User: What are the target and the starting design, and how do they fit together?

Target, a MerR family transcriptional regulator: MAEPQDANVISVTITDWIVDDVSDQPRYAISVVAARCGVRVSTVRRYEEWGLVEPTRTGPRRLYSEADIDRVLRVRRLVDDLGVNLAGAAAVLHLRKQVIALRREMQSLRDELDR

Starting design, an 80-residue minibinder: NKKEKTIKEYRKALKAWMKVSKKLRKLLRKIKKNTKKKKKKKKISKDLIDKAKKLIDALKDLLRDIKDALGFLFKIKKKN

Predicted starting complex, target first:
């Protein structure tokens, strides 16, 4: 029985605090995202339905960026490592998004002061 | 009871999150105003940026607490 306690939970948390420096340029079809993330296409669609990833519509196509791939990987880690459901993953990622945005705003103001 | 304690910690952390995030947003607006005035307020604005960094660190700590509490609560639910 004894599923291992995942010692990686804390290290994943630390990594999640780093501001992403990945491209948000939409480039990839859903099948590429699924392959890159090691999940089924249906899993990516479920994440999309929950608002955990938002592809960019380019005409009739939905395209995903490197940032979207990173977000799918973060959702997968939250679900797999922490055991939270998609509602819990959405809450954590929503709060993380707020911290990142506030940090970026602060950094922008700091840069203005240094000029 | 560990479950009940964790629920209390989760709610406390969420309440603190809302308070700290509101305080941080107010502080950033104040810094933005000072930056636009281009007066001799550079030292004051630098002090306010340092306070904002501390509030961001507090938010990061609170998110870690919230994440840990959710992970615990879902794990005990899954095993039951």
């Amino acid at each position: 029985m004894a599923e291992p306690q995942d010692a990686n939970v804390i290290s994943v948390t630390i990594t999640d605090w780093i501001v992403d420096d990945v491209s948000d340029q939409p480039r990839y079809a859903i099948s590429v995202v699924a392959a890159r993330c090691g999940v089924r296409v249906s899993t990516v669609r479920r994440y999309e339905e929950w608002g955990l990833v938002e592809p960019t519509r380019t005409g009739p196509r939905r395209l995903y960026s490197e940032a979207d791939i990173d977000r799918v990987l973060r959702v997968r880690r939250l679900v797999d490592d922490l055991g939270v459901n998609l509602a819990g993953a959405a809450a954590v990622l929503h709060l993380r998004k707020q911290v990142i945005a506030l940090r970026r705003e602060m950094q922008s103001l700091r840069d203005e002061l240094d000029r | 009871n560990k479950k009940e304690k964790t629920i209390k910690e989760y709610r406390k952390a969420l309440k603190a999150w809302m308070k700290v995030s509101k305080k941080l947003r107010k502080l950033l607006r104040k810094i933005k105003k000072n930056t636009k005035k281009k007066k001799k307020k550079k030292k004051i604005s630098k002090d306010l940026i340092d306070k904002a960094k501390k509030l961001i660190d507090a938010l990061k700590d609170l998110l870690r607490d919230i994440k840990d509490a959710l992970g615990f609560l879902f794990k005990i639910k899954k095993k039951n």

Reply: Two binder helices lie along the target's long C-terminal helix. The first lines up Trp17, Leu24, Leu28 and Ile31 against the target's stretch from Leu95 to Leu109. The second runs back alongside it, placing Ala52 and Ile56 on the target's Met106 and reaching a target loop with Phe74. All structures and binding outcomes here are computed, not measured.

User: What happens with K67I and D68K together?

Reply: This design outperforms the start in silico by a wide margin, so both substitutions carry forward. The binder's Lys67 lies against the target's Thr13, Leu78, Leu82 and Val92, a largely nonpolar setting for a charge. Ile67 meets the target's Trp17 and Val92, which plausibly suits this patch better. Position 68 makes no lasting contact with either side chain, but the pair shares the credit.

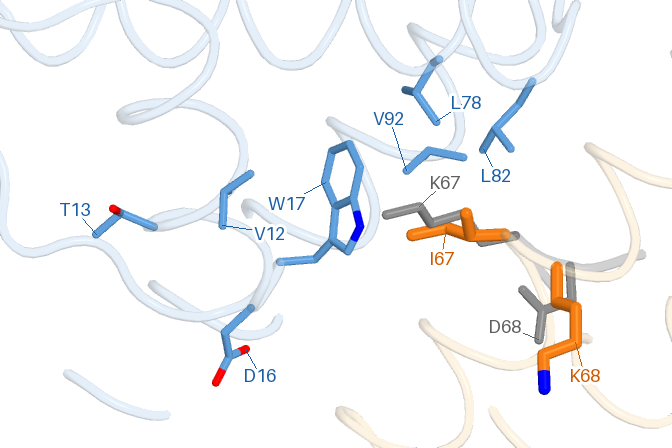
K67I and D68K near the target's Trp17, Leu78, Leu82 and Val92, with old side chains gray, new ones orange and target residues blue. In every panel, a dashed line is a polar contact in that particular model; the description keeps to bonds found in a majority of the models.

User: And I56T?

Reply: It underperforms the best design so far by a long way in silico. The binder's Ile56 touches the target's Arg103 and Met106, whereas threonine keeps only Arg103. The smaller, polar side chain probably leaves the methionine poorly covered, and a new salt bridge from the binder's Lys75 to the target's Asp6 does not compensate.

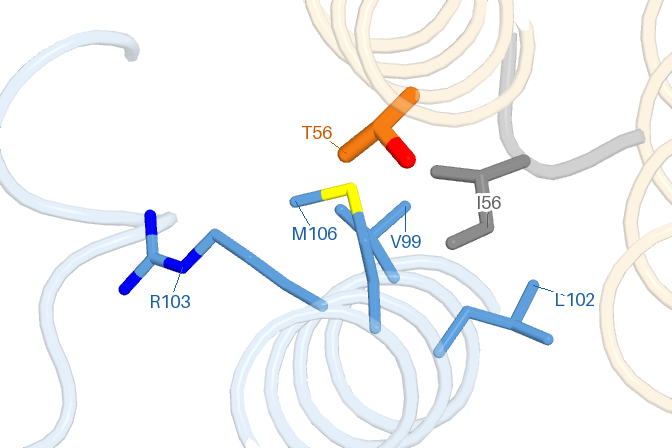
I56T beside the target's Arg103 and Met106.

User: What about I67M?

Reply: In silico it ties with the best design so far, and isoleucine stays. Methionine keeps the target's Trp17 and Val92 and also reaches Val12 and Leu82, without any predicted benefit from the extra reach.

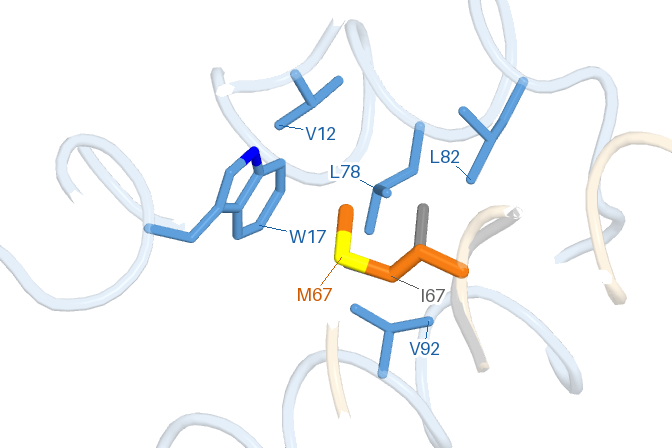
I67M near the target's Val12, Trp17, Leu82 and Val92, with the old binder overlaid on the new pose.

User: How does F74G fare?

Reply: It outperforms the best design so far in silico and is kept. The binder's Phe74 rests on the target's Gly83, Val84 and Asn85, while glycine only grazes Gly83. With the ring gone, the binder's Leu70 meets the target's Val84 and Gly88, and Ile67 gains Leu78 while losing the target's Trp17. Removing bulk may let this end of the helix settle more comfortably.

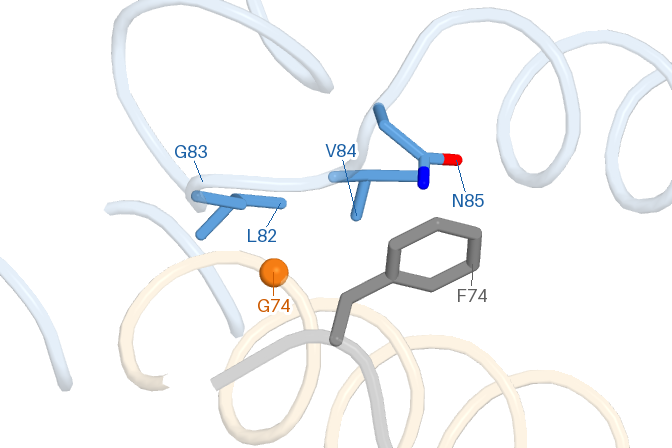
F74G beside the target's Gly83, Val84 and Asn85.

User: What do T35I and K60V do?

Reply: The pair comes out level in silico and is not adopted. The binder's Thr35 touches the target's Glu112, and isoleucine adds Leu109 and Leu113. At binder position 60, lysine and valine both contact the target's Ile18.

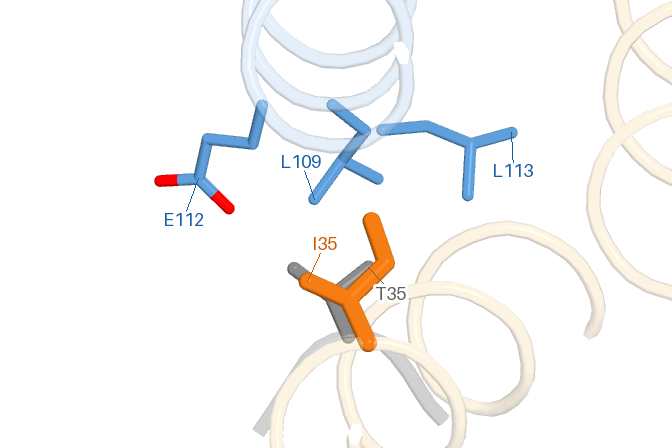
T35I near the target's Leu109, Glu112 and Leu113.

User: And L28A with R64F?

Reply: This design underperforms in silico and is dropped. The binder's Leu28 covers the target's Glu105, Met106 and Leu109, but alanine only brushes the first two. Phe64 adds the target's Ile10 and Ser11 to the Ile14 contact made by Arg64. Lost nonpolar packing at 28 is a plausible cause, though the two effects cannot be separated.

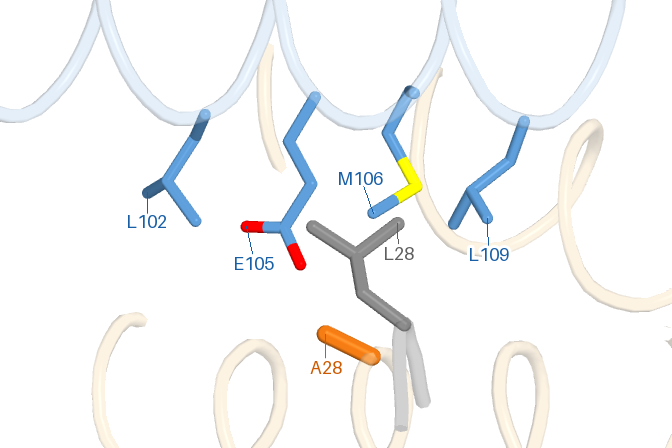
L28A facing the target's Glu105, Met106 and Leu109.

User: What about R64G with G71A?

Reply: Together they match the best design so far in silico, without replacing it. Glycine at 64 trades arginine's packing on the target's Ile14 for faint contact with Ile10 and Ile14. The binder's Gly71 skims the target's Leu82, Gly83 and Val84, while alanine rests on Leu82.

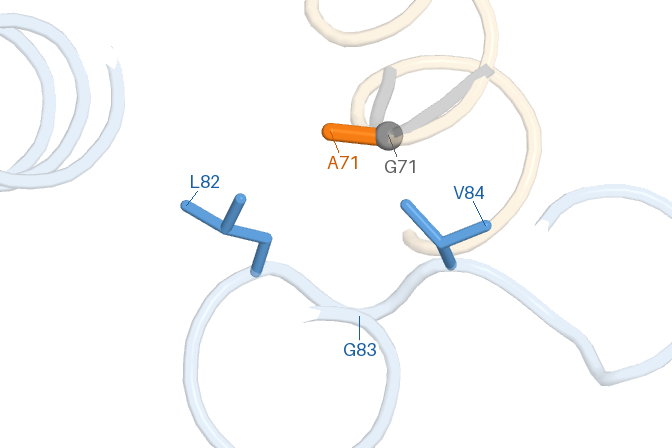
G71A, from the paired design, near the target's Leu82, Gly83 and Val84.

User: And G71A alone?

Reply: The in silico result is again unchanged. The added methyl meets the target's Leu82, while the binder's Lys75 loses Gly83. Since the outcome is similar with or without R64G, the binder's Arg64 appears dispensable.

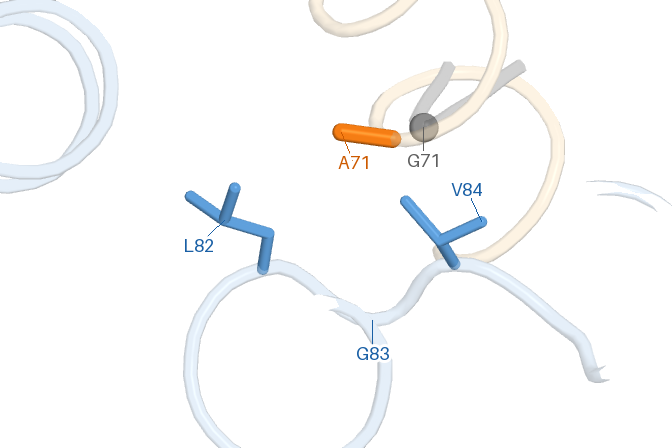
G71A alone beside the target's Leu82, Gly83 and Val84.

User: What does W17F do in the binder?

Reply: It neither outperforms nor underperforms in silico. Both rings lie on the target's Leu95 and Val99, but phenylalanine cannot make tryptophan's hydrogen bond to Gln98. The binder's Arg25 now bonds to that glutamine, which may offset the loss.

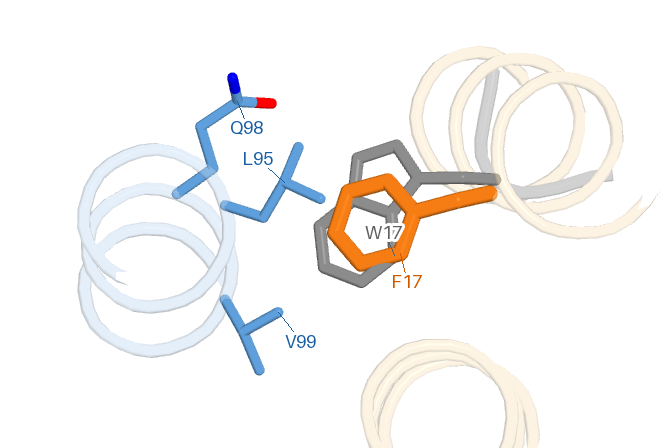
W17F against the target's Leu95, Gln98 and Val99.

User: How about I49L?

Reply: The design holds level in silico. The binder's Ile49 lies against the target's Arg110, and leucine also reaches Leu109 and Leu113. Either nonpolar shape seems acceptable.

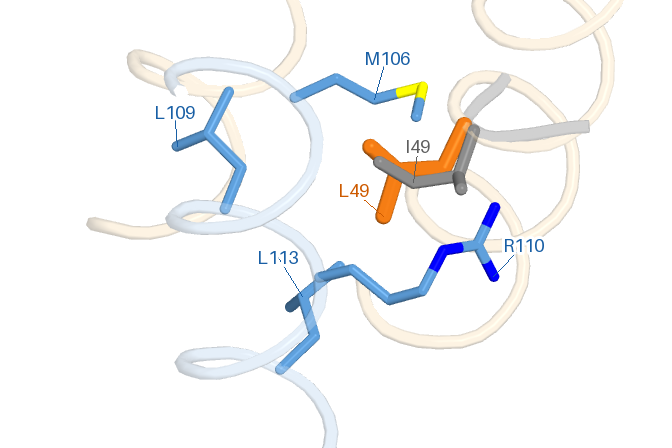
I49L near the target's Leu109, Arg110 and Leu113.

User: What does T35I do by itself?

Reply: It draws with the best design so far in silico. Isoleucine again extends threonine's contact with the target's Glu112 to Leu109 and Leu113. The contacts do not explain why this added packing earns nothing.

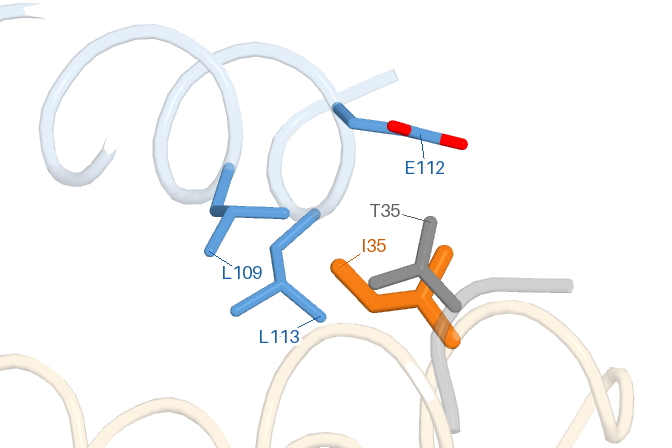
T35I alone beside the target's Leu109, Glu112 and Leu113.

User: And L14K with I67V?

Reply: Performance in silico is about the same. The binder's Leu14 only grazes the target's Leu95, and lysine has no stable contact. Val67 keeps isoleucine's partners on the target, now Ile14, Leu78 and Val92, and adds Ile10. This patch seems to accept nonpolar side chains of several sizes.

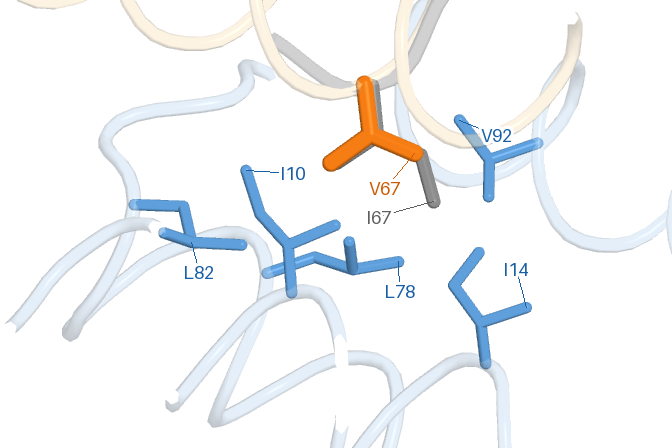
I67V among the target's Ile10, Ile14, Leu78 and Val92.

User: What if W17F comes with N34L?

Reply: That is another tie in silico. The binder's Phe17 keeps the target's Leu95 and Val99, and Arg25 again takes over the hydrogen bond to Gln98. Neither asparagine nor leucine at 34 steadily touches the target.

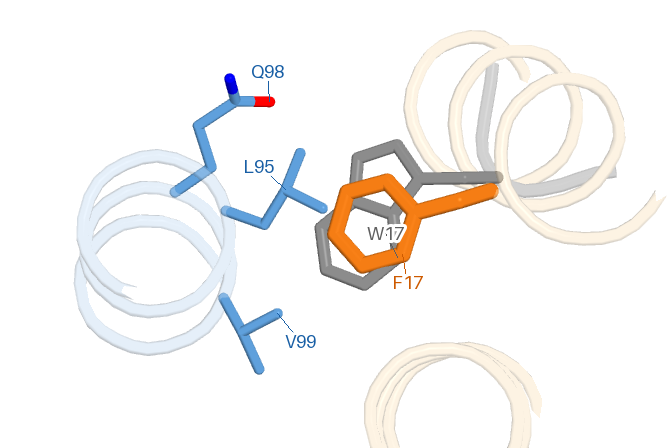
W17F, from the paired design, by the target's Leu95, Gln98 and Val99.

User: And S45A?

Reply: It makes no appreciable difference in silico. Serine and alanine both sit against the target's Leu113, so the hydroxyl appears unnecessary.

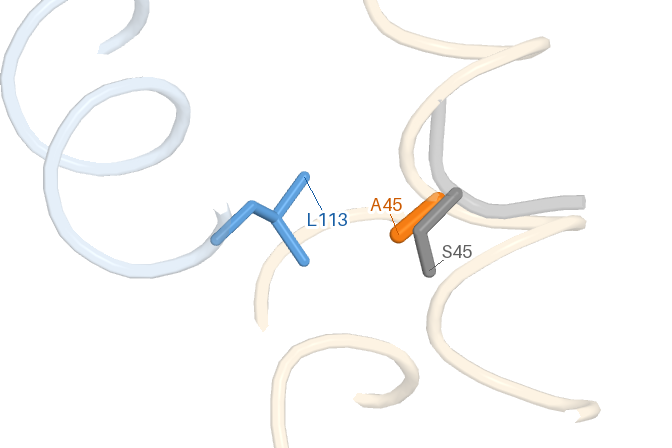
S45A next to the target's Leu113.

User: How do L28F and K32S fare?

Reply: They leave the design on a par in silico. Phe28 keeps leucine's contacts with the target's Glu105, Met106 and Leu109 and gains Leu102, which the binder's Leu24 loses. Shortening Lys32 to serine leaves only a light touch on the target's Leu109.

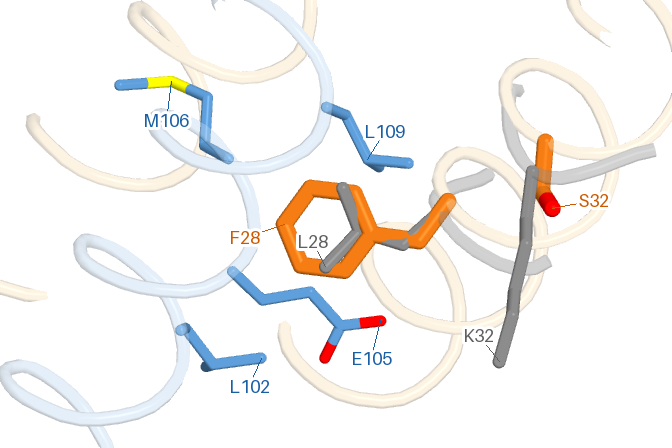
L28F and K32S near the target's Leu102, Glu105, Met106 and Leu109.

User: And L28F alone?

Reply: It also performs comparably in silico. The ring again takes the target's Leu102 from the binder's Leu24, apparently redistributing the packing. The binder's Lys32 forms a salt bridge with the target's Glu105, with no evident payoff.

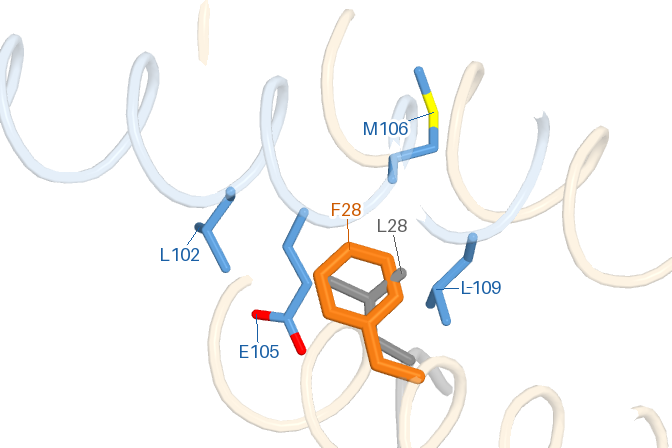
L28F alone against the target's Leu102, Glu105, Met106 and Leu109.

User: What about A52Q?

Reply: It underperforms heavily in silico and is rejected. Glutamine touches the target's Met106 just as alanine does, but the binder's neighboring Lys53 loses that contact. A longer, polar side chain probably crowds a tight, nonpolar spot.

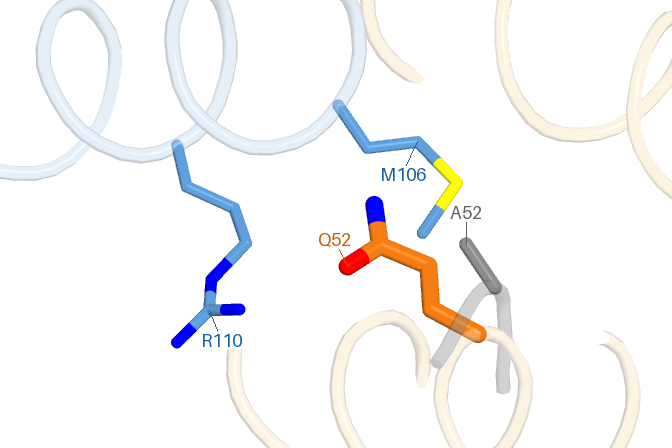
A52Q near the target's Met106 and Arg110.

User: Which design is best overall?

Reply: The one carrying K67I, D68K and F74G, which far outperforms the start in silico and has a confidently predicted interface.

Its sequence: NKKEKTIKEYRKALKAWMKVSKKLRKLLRKIKKNTKKKKKKKKISKDLIDKAKKLIDALKDLLRDIIKALGFLGKIKKKN

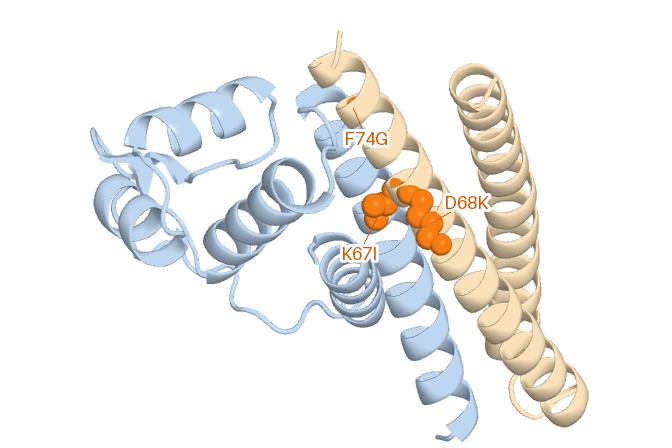
The final complex, with the target pale blue, the binder pale orange and side chains that differ from the start as orange spheres.

User: So what does this target want from a binder?

Reply: The predictions favor close nonpolar packing along the target's helix from Leu95 to Leu113, especially around Met106. There they prefer a small alanine at binder position 52 and isoleucine at 56, probably with a large hydrophobic residue such as leucine or phenylalanine at 28. Either tryptophan or phenylalanine serves at 17, over the target's Leu95 and Val99. Near the target's Val92, binder position 67 appears to want a nonpolar side chain, with isoleucine, methionine and valine all accommodated. Glycine is favored over phenylalanine at 74, beside the target's Gly83 loop.

The predictions argue against glutamine at binder position 52, threonine at 56 and, less certainly, alanine at 28 or lysine at 67. Extra hydrophobic contact at 35, 49 or 71 brings no predicted gain in binding.